Client: What is the target?

Consultant: It is the mannitol-specific phosphotransferase enzyme IIA component from Micrococcales, possibly just one domain. The site combines helix and loop surfaces, with hydrophobic side chains bordered by polar and charged ones.

Client: Here is the target: MSAENTAADSTAADTSSEILQPTNVIARGTATSRDEAIREAGQLLVASGAVRADYIDSMFEREASVSTYMGNYLAIPHGTNKAKESILRSSLSIVRYPEPIDWNGKPVRFAVGIAGLNNEHLQILSKIAVVFSDEDEVQRLLDAGSSEEMFTLLEEVNEP

My starting binder is a nanobody, numbered sequentially: QVQLQESGGGLVQPGGSLRLSCAASGSISIVLEEGWYRQVPGKERELVATIYLAGGTDFADSARGRFTISRGNAKNTVYLQMNNLKPEDTAVYYCWSLQFNYYLEETWGQGTQVTVSS

The predicted pose of the binder on its target:
Amino acid sequence: MSAENTAADSTAADTSSEILQPTNVIARGTATSRDEAIREAGQLLVASGAVRADYIDSMFEREASVSTYMGNYLAIPHGTNKAKESILRSSLSIVRYPEPIDWNGKPVRFAVGIAGLNNEHLQILSKIAVVFSDEDEVQRLLDAGSSEEMFTLLEEVNEP
Amino acid sequence: QVQLQESGGGLVQPGGSLRLSCAASGSISIVLEEGWYRQVPGKERELVATIYLAGGTDFADSARGRFTISRGNAKNTVYLQMNNLKPEDTAVYYCWSLQFNYYLEETWGQGTQVTVSS
């Protein structure tokens, strides 16, 4: 007979860790420039508690060294290696723009902010790459009518 | 550490073709961007062609329309197909890879000579 039906104290060993939270998916971003888009994506990471505010400065520094444009309307703004101490947990933000942002002459409709702790960033980037290298999936993301629909299309990012 | 090894360079007559290969070995990482640069002695390296993580390509004006870039099936190889080669394409060609592991890491190959002469 089970004697314990009380809510268990879950530990860090839980298999479920949300890298992308629904509140970090924005279907209609407000930025109209590259730097505004980087700040918008970074501020979601700050607001969700994944990074300290100075991480955003490092995101600008990283973009200035080598652009984070990745093709198929995608940019992946993230911080420099020096900023890893400002990362508190692995997290993503994704902001879709109604009009392409001029990203050093390239069209960006999705700014995906990334904070990766240890090796978790590799799994995250791998899943983002699968989605955005598929033109049909990118079109579905472009056509999504809401942030909830976008989140559903990206839900497998959160699988282990 | 990732290591890049070029092959396929050599001597070719004007109007000819060469296919360069770049094989990557070493660590497990995500390749954000990869491609080819070239260098004429006494000048800085210049972009020839790249392919991005999410697809799409970019070419120097001098290469556009004559060169193509592609990935091999195994994802550890990138190819540069060079057609209608001209003497001004003579250079050392370097494979280049921008990778995201725990941090951003840039890797260069040792280079392969391409010589276009009559």

Consultant: Every structure and binding verdict here comes from computation, not measurement. Each variant is built on the running best and compared with it.

Client: In CDR2, binder Y52 rests on target Y69, M70 and G71. A54 hydrogen-bonds to target M70 and N72 and touches F132, while G55 grazes that loop. How does binding shift with Y52L/A54T/G55I?

Consultant: Predicted binding shifts sharply downward, and no reliable pose emerges. Crowding of the target loop is plausible, but no single mutation can be blamed.

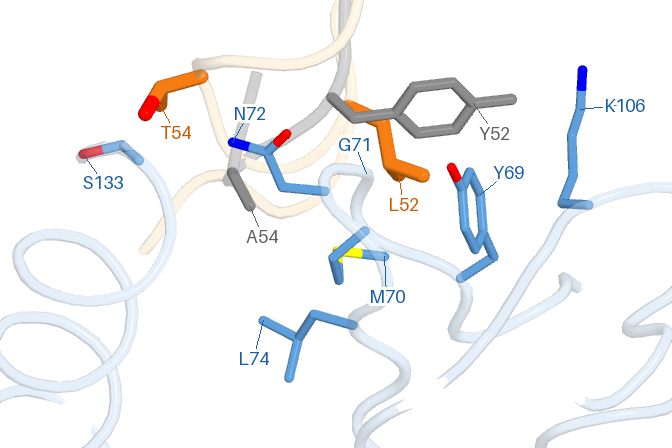
Y52L and A54T, overlaid on the earlier pose near target Y69, M70 and G71, with old side chains gray, new ones orange and target residues blue. The close-ups each come from a single predicted structure, whose polar contacts are dashed; the description keeps to bonds found in a majority of the models.

Client: Binder F100, in CDR3, contacts target H78, H121 and L125. Does F100L sacrifice binding strength?

Consultant: No, predicted strength is preserved. Leucine meets target H121 and L122, so an aromatic ring seems dispensable. The starting design stays.

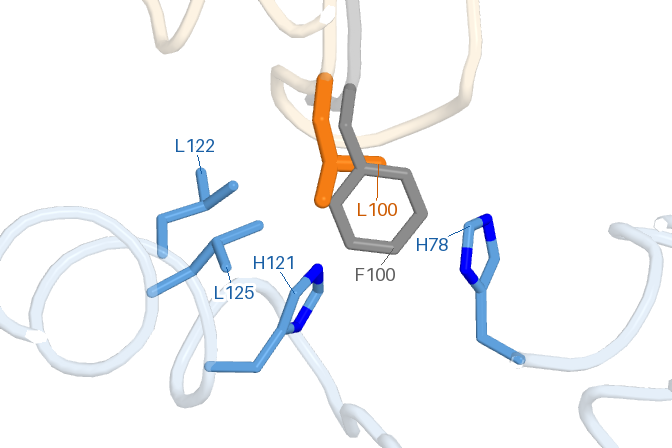
F100L beside target H78, H121, L122 and L125.

Client: Characterise the effect of Y52W alone, replacing the tyrosine on target Y69, M70 and G71.

Consultant: Unfavourable: modelled binding suffers, and the pose becomes uncertain. The larger ring may fit poorly against this loop.

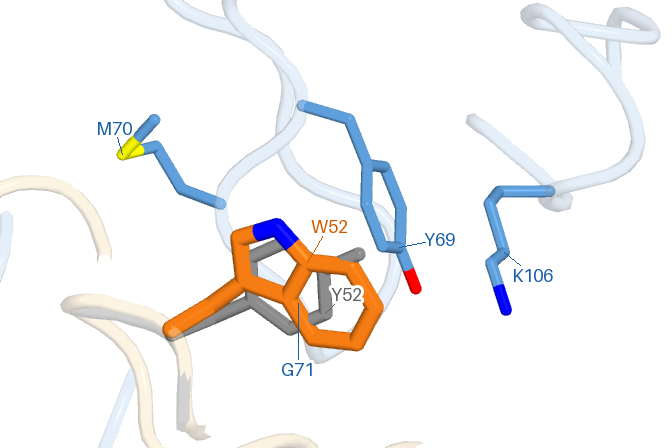
Y52W near target Y69, M70 and G71.

Client: Binder G55 skims the target loop, Y102 touches target K84, N118 and H121, and Y103 touches N81. Does G55A/Y102L/Y103W weaken binding?

Consultant: No, predicted binding looks unaffected. L102 meets target N119, W103 keeps N81, and A55 brushes M70 and S133. Binder L53 gains a backbone hydrogen bond to target S133. Neither tyrosine appears essential, but the variant is set aside.

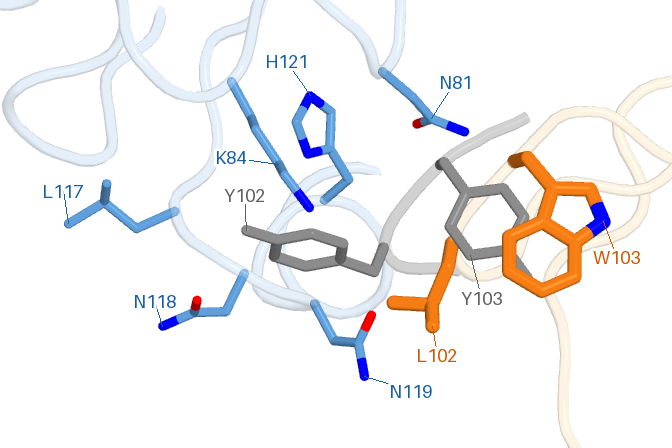
Y102L and Y103W near target N81, K84, N119 and H121.

Client: Binder A54 and G55 adjoin target M70, and N101's backbone bonds to target H121. What is the expected outcome of A54Q/G55L/N101Q?

Consultant: Probably greatly diminished binding, without a trustworthy pose. Enlarging binder positions 54 and 55 together may obstruct docking, though N101Q could contribute.

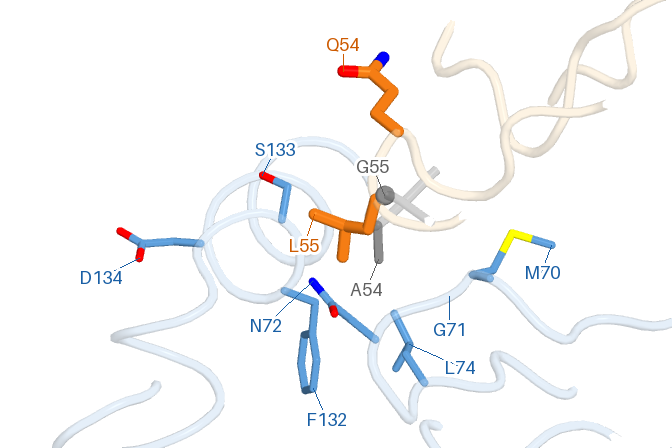
A54Q and G55L, overlaid on the earlier pose near target M70, N72 and F132.

Client: Suppose Y102T/Y103E replaced the tyrosines lying against target K84, N118, H121 and N81. What would happen?

Consultant: Binding would likely improve, making this the running best. T102 only brushes target N81 and H121, while E103 keeps N81. The contacts don't explain the gain, although an acid might suit the neighbourhood of target K84.

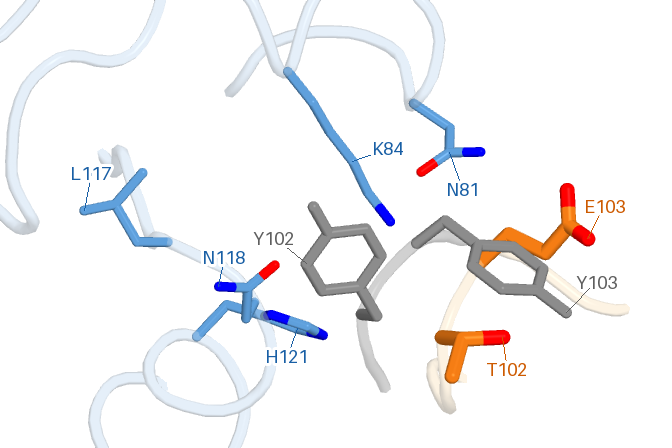
Y102T and Y103E near target N81, K84 and H121.

Client: Binder L53 sits against target M70 and A129, with Y52 and G55 along the M70 loop. How does binding shift with Y52V/L53F/G55R?

Consultant: It shifts far downward in the prediction, leaving no dependable pose. Losing the tyrosine or adding bulk could be responsible.

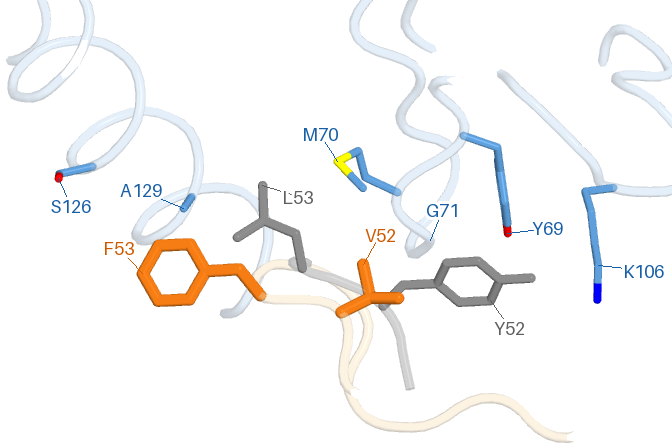
Y52V and L53F near target Y69, M70 and A129.

Client: Binder L32, in CDR1, touches target M70. Does L32I sacrifice strength?

Consultant: Yes, predicted strength is sacrificed. Isoleucine still reaches target M70, so the contacts give no explanation. Branching nearer the backbone may fit less comfortably.

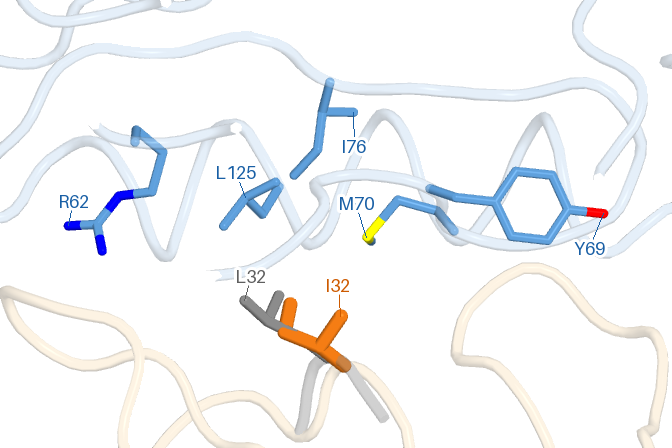
L32I near target M70, I76 and L125.

Client: Characterise Y52D, again replacing the ring on target Y69, M70 and G71.

Consultant: Strongly unfavourable: computed binding suffers, and the model settles on no convincing pose. Aspartate probably loses packing while placing a charge against a largely nonpolar surface.

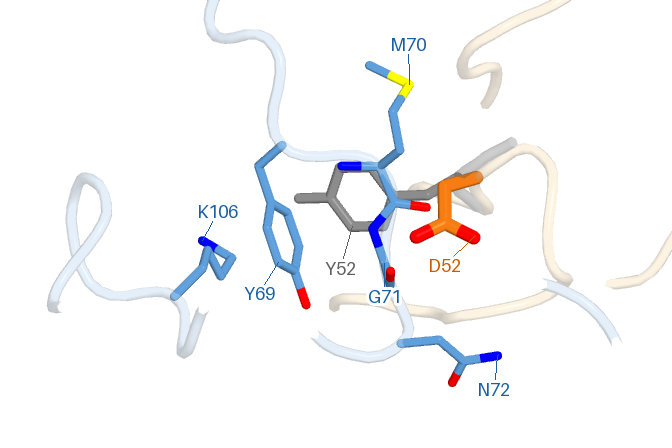
Y52D, overlaid on the earlier pose near target Y69, M70 and G71.

Client: Binder L104 leans on target R62 and V66. Does L104E weaken binding?

Consultant: No, it is predicted to strengthen it, and becomes the running best. Yet E104 makes no persistent target contact. Binder F100 picks up target H78, while the binder's N101 and E103 lose target H121 and N81, respectively. Attraction toward target R62 is possible, but these contacts don't establish it.

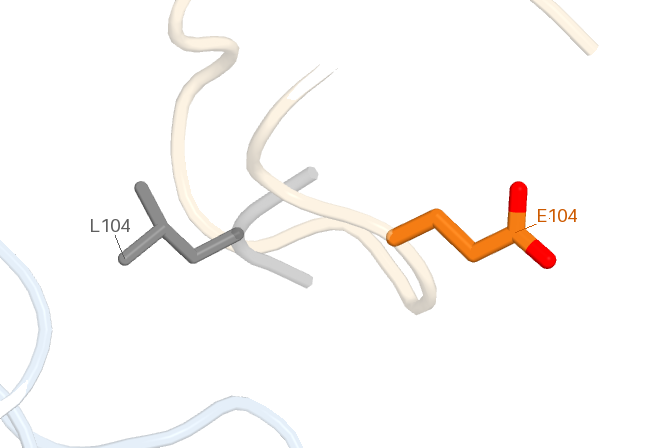
L104E, with the old binder laid onto the new pose and no target residue close enough to draw.

Client: Binder Y52 covers the target's M70 loop, F100 meets target H78, H121 and L125, and T102 grazes N81. What is the expected outcome of Y52D/F100Y/T102I?

Consultant: Probably much weaker binding. Y100 hydrogen-bonds to target H121 and packs broadly, and I102 still grazes N81. However, D52 retains only target M70, and binder A54 loses target F132 and its bond to N72. Y52D is the likely cause, given its effect alone.

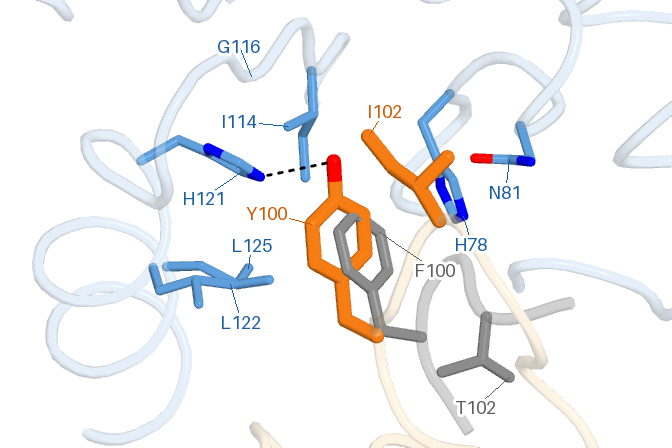
F100Y and T102I near target H78, N81, H121 and L125.

Client: Binder A54 bonds through its backbone to target M70 and N72 and touches F132. Suppose A54M were introduced?

Consultant: Probably little change in binding. Methionine keeps the backbone bond to target M70 and reaches L74, A129 and S133, while binder L53 loses target A129. A flexible chain apparently fits without net benefit, so alanine stays.

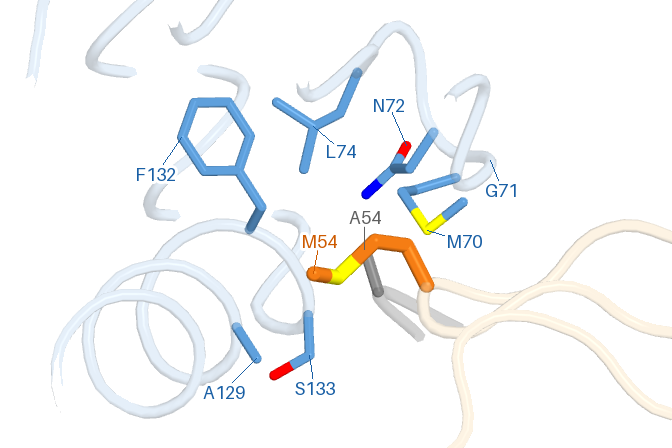
A54M among target M70, L74, A129 and F132.

Client: Binder S29 skims target L122, and L53 contacts target M70 and A129. How does binding shift with S29V/L53Y?

Consultant: It doesn't shift appreciably in the model. V29 has no lasting contact, while Y53 adds target L74, L125 and I128 and hydrogen-bonds to the helix backbone. Binder L98 and F100 lose target V66 and H78, respectively, perhaps offsetting that. Neither mutation is kept.

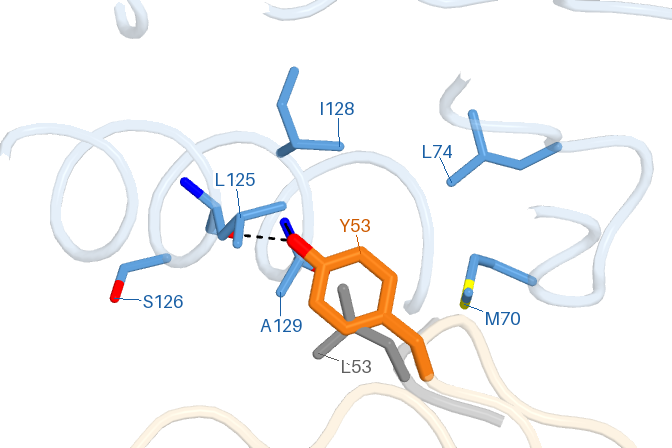
L53Y among target M70, L74, L125, I128 and A129.

Client: Binder Y52 lies on the target's M70 loop, and D58 forms a salt bridge with target K106. Does Y52T/D58A sacrifice strength?

Consultant: No, strength is expected to hold, though the running best stands. The bridge disappears, but T52 touches target M70 and hydrogen-bonds to its backbone. That bond may compensate for the missing ring.

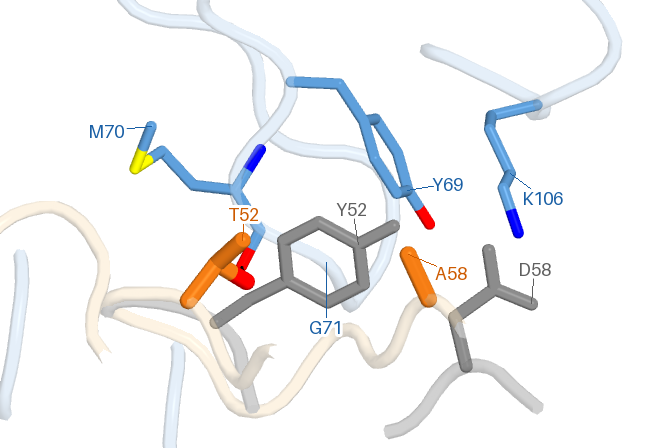
Y52T and D58A near target Y69, M70 and K106.

Client: Binder E33 and Q99 have no stable target contacts, while F100 meets target H78, H121 and L125. Characterise E33R/Q99Y/F100I.

Consultant: Favourable: predicted binding improves, giving a new running best. R33 grazes target V66, Y99 makes no regular contact, and I100 rests on target L122. The binder's S29 also gains target L122, and its E103 and E104 engage target N81. The loops may settle better, but no mutation individually earns the credit.

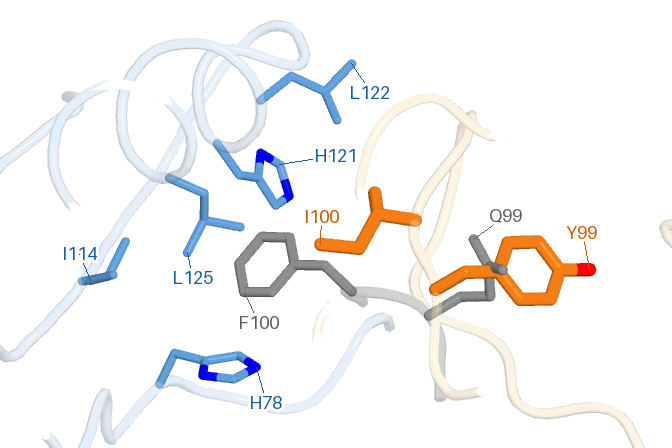
F100I and Q99Y, with target H78, H121, L122 and L125.

Client: Binder D58 still pairs with target K106. Does D58G weaken binding?

Consultant: No, modelled binding looks unaffected, and D58 is retained. Glycine hardly reaches target K106, so this bridge seems to contribute little, consistent with the D58A variant.

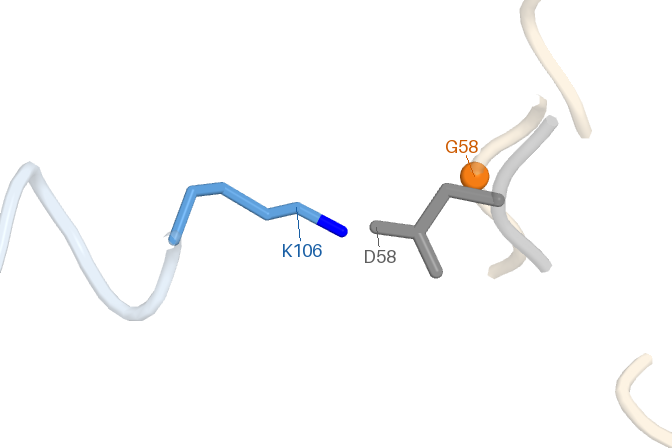
D58G beside target K106.

Client: Binder A54 bonds to target M70 and touches G71 and F132. E104 now forms a salt bridge with target R62 and hydrogen-bonds to H78 and N81. What is the expected outcome of A54L/E104D?

Consultant: Probably severely diminished binding. D104 loses those contacts, though binder E105 takes up target R62. L54 keeps its backbone bond and packs more widely, but the binder's L32, Y52 and L53 each lose a contact. Aspartate may be too short, or branched leucine may displace its neighbours where methionine was tolerated.

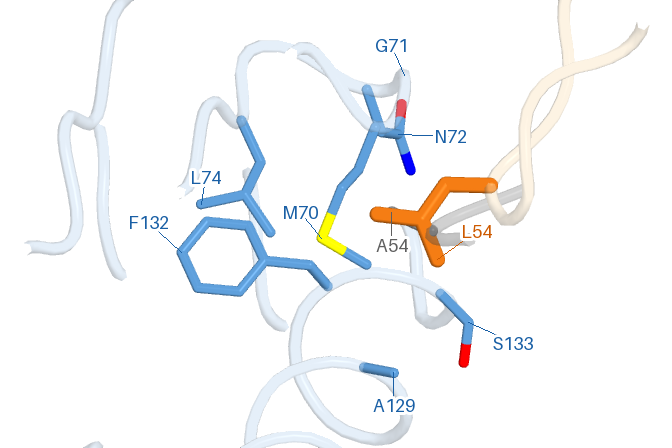
A54L among target M70, N72, L74 and F132.

Client: Binder E103 rests on target N81. Suppose E103G were introduced?

Consultant: Probably little change at all. Glycine only brushes target N81, suggesting that this acid is dispensable. The running best is unchanged.

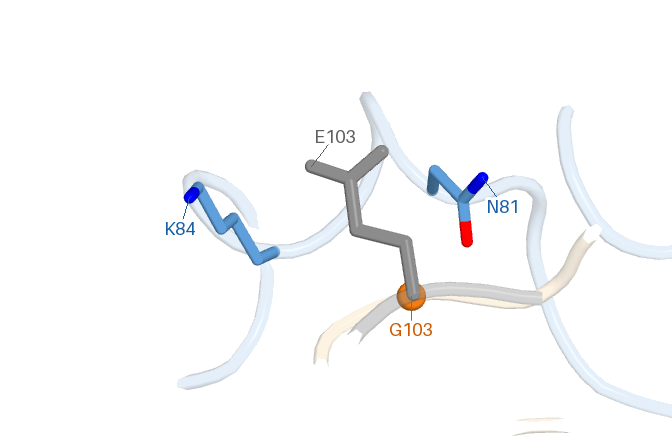
E103G near target N81 and K84.

Client: Which design is best overall?

Consultant: The one carrying E33R/Q99Y/F100I/Y102T/Y103E/L104E, predicted to bind far better than the start, with a confidently modelled interface: QVQLQESGGGLVQPGGSLRLSCAASGSISIVLREGWYRQVPGKERELVATIYLAGGTDFADSARGRFTISRGNAKNTVYLQMNNLKPEDTAVYYCWSLYINTEEEETWGQGTQVTVSS

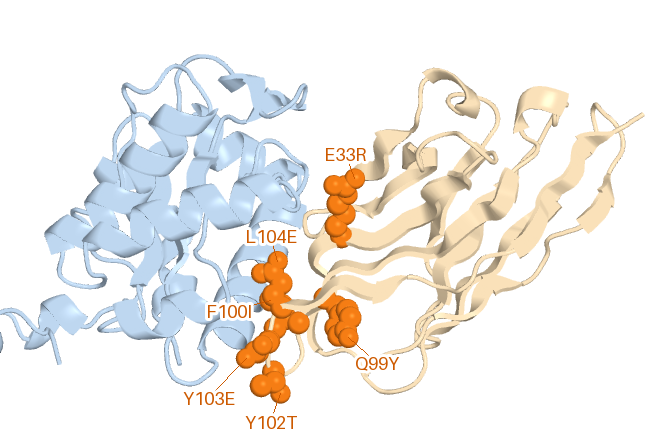
The final complex, with the target pale blue, the binder pale orange and side chains that differ from the start as orange spheres.

Client: What does this target want from a binder?

Consultant: The predictions favour a close fit around target M70, supplied by binder L32, Y52, L53 and the backbone of A54. Position 32 prefers leucine to isoleucine. Tyrosine suits 52, although threonine is tolerated alongside D58A. Position 54 accepts alanine or methionine, and 55 glycine or, in combination, alanine.

Nonpolar side chains cover the remaining hydrophobic surface: binder I30 and I100 on target L122, and W96 and L98 on target V66. At the polar edge, the predictions favour glutamate at binder 104, which ends up engaging target R62, H78 and N81. Binder positions 58, 102 and 103 appear permissive.

They argue against aspartate or tryptophan at binder 52. Bulky residues at 55, and A54L with E104D, also warrant caution, though they appear only in combinations. Extra contacts alone do not reliably improve predicted binding.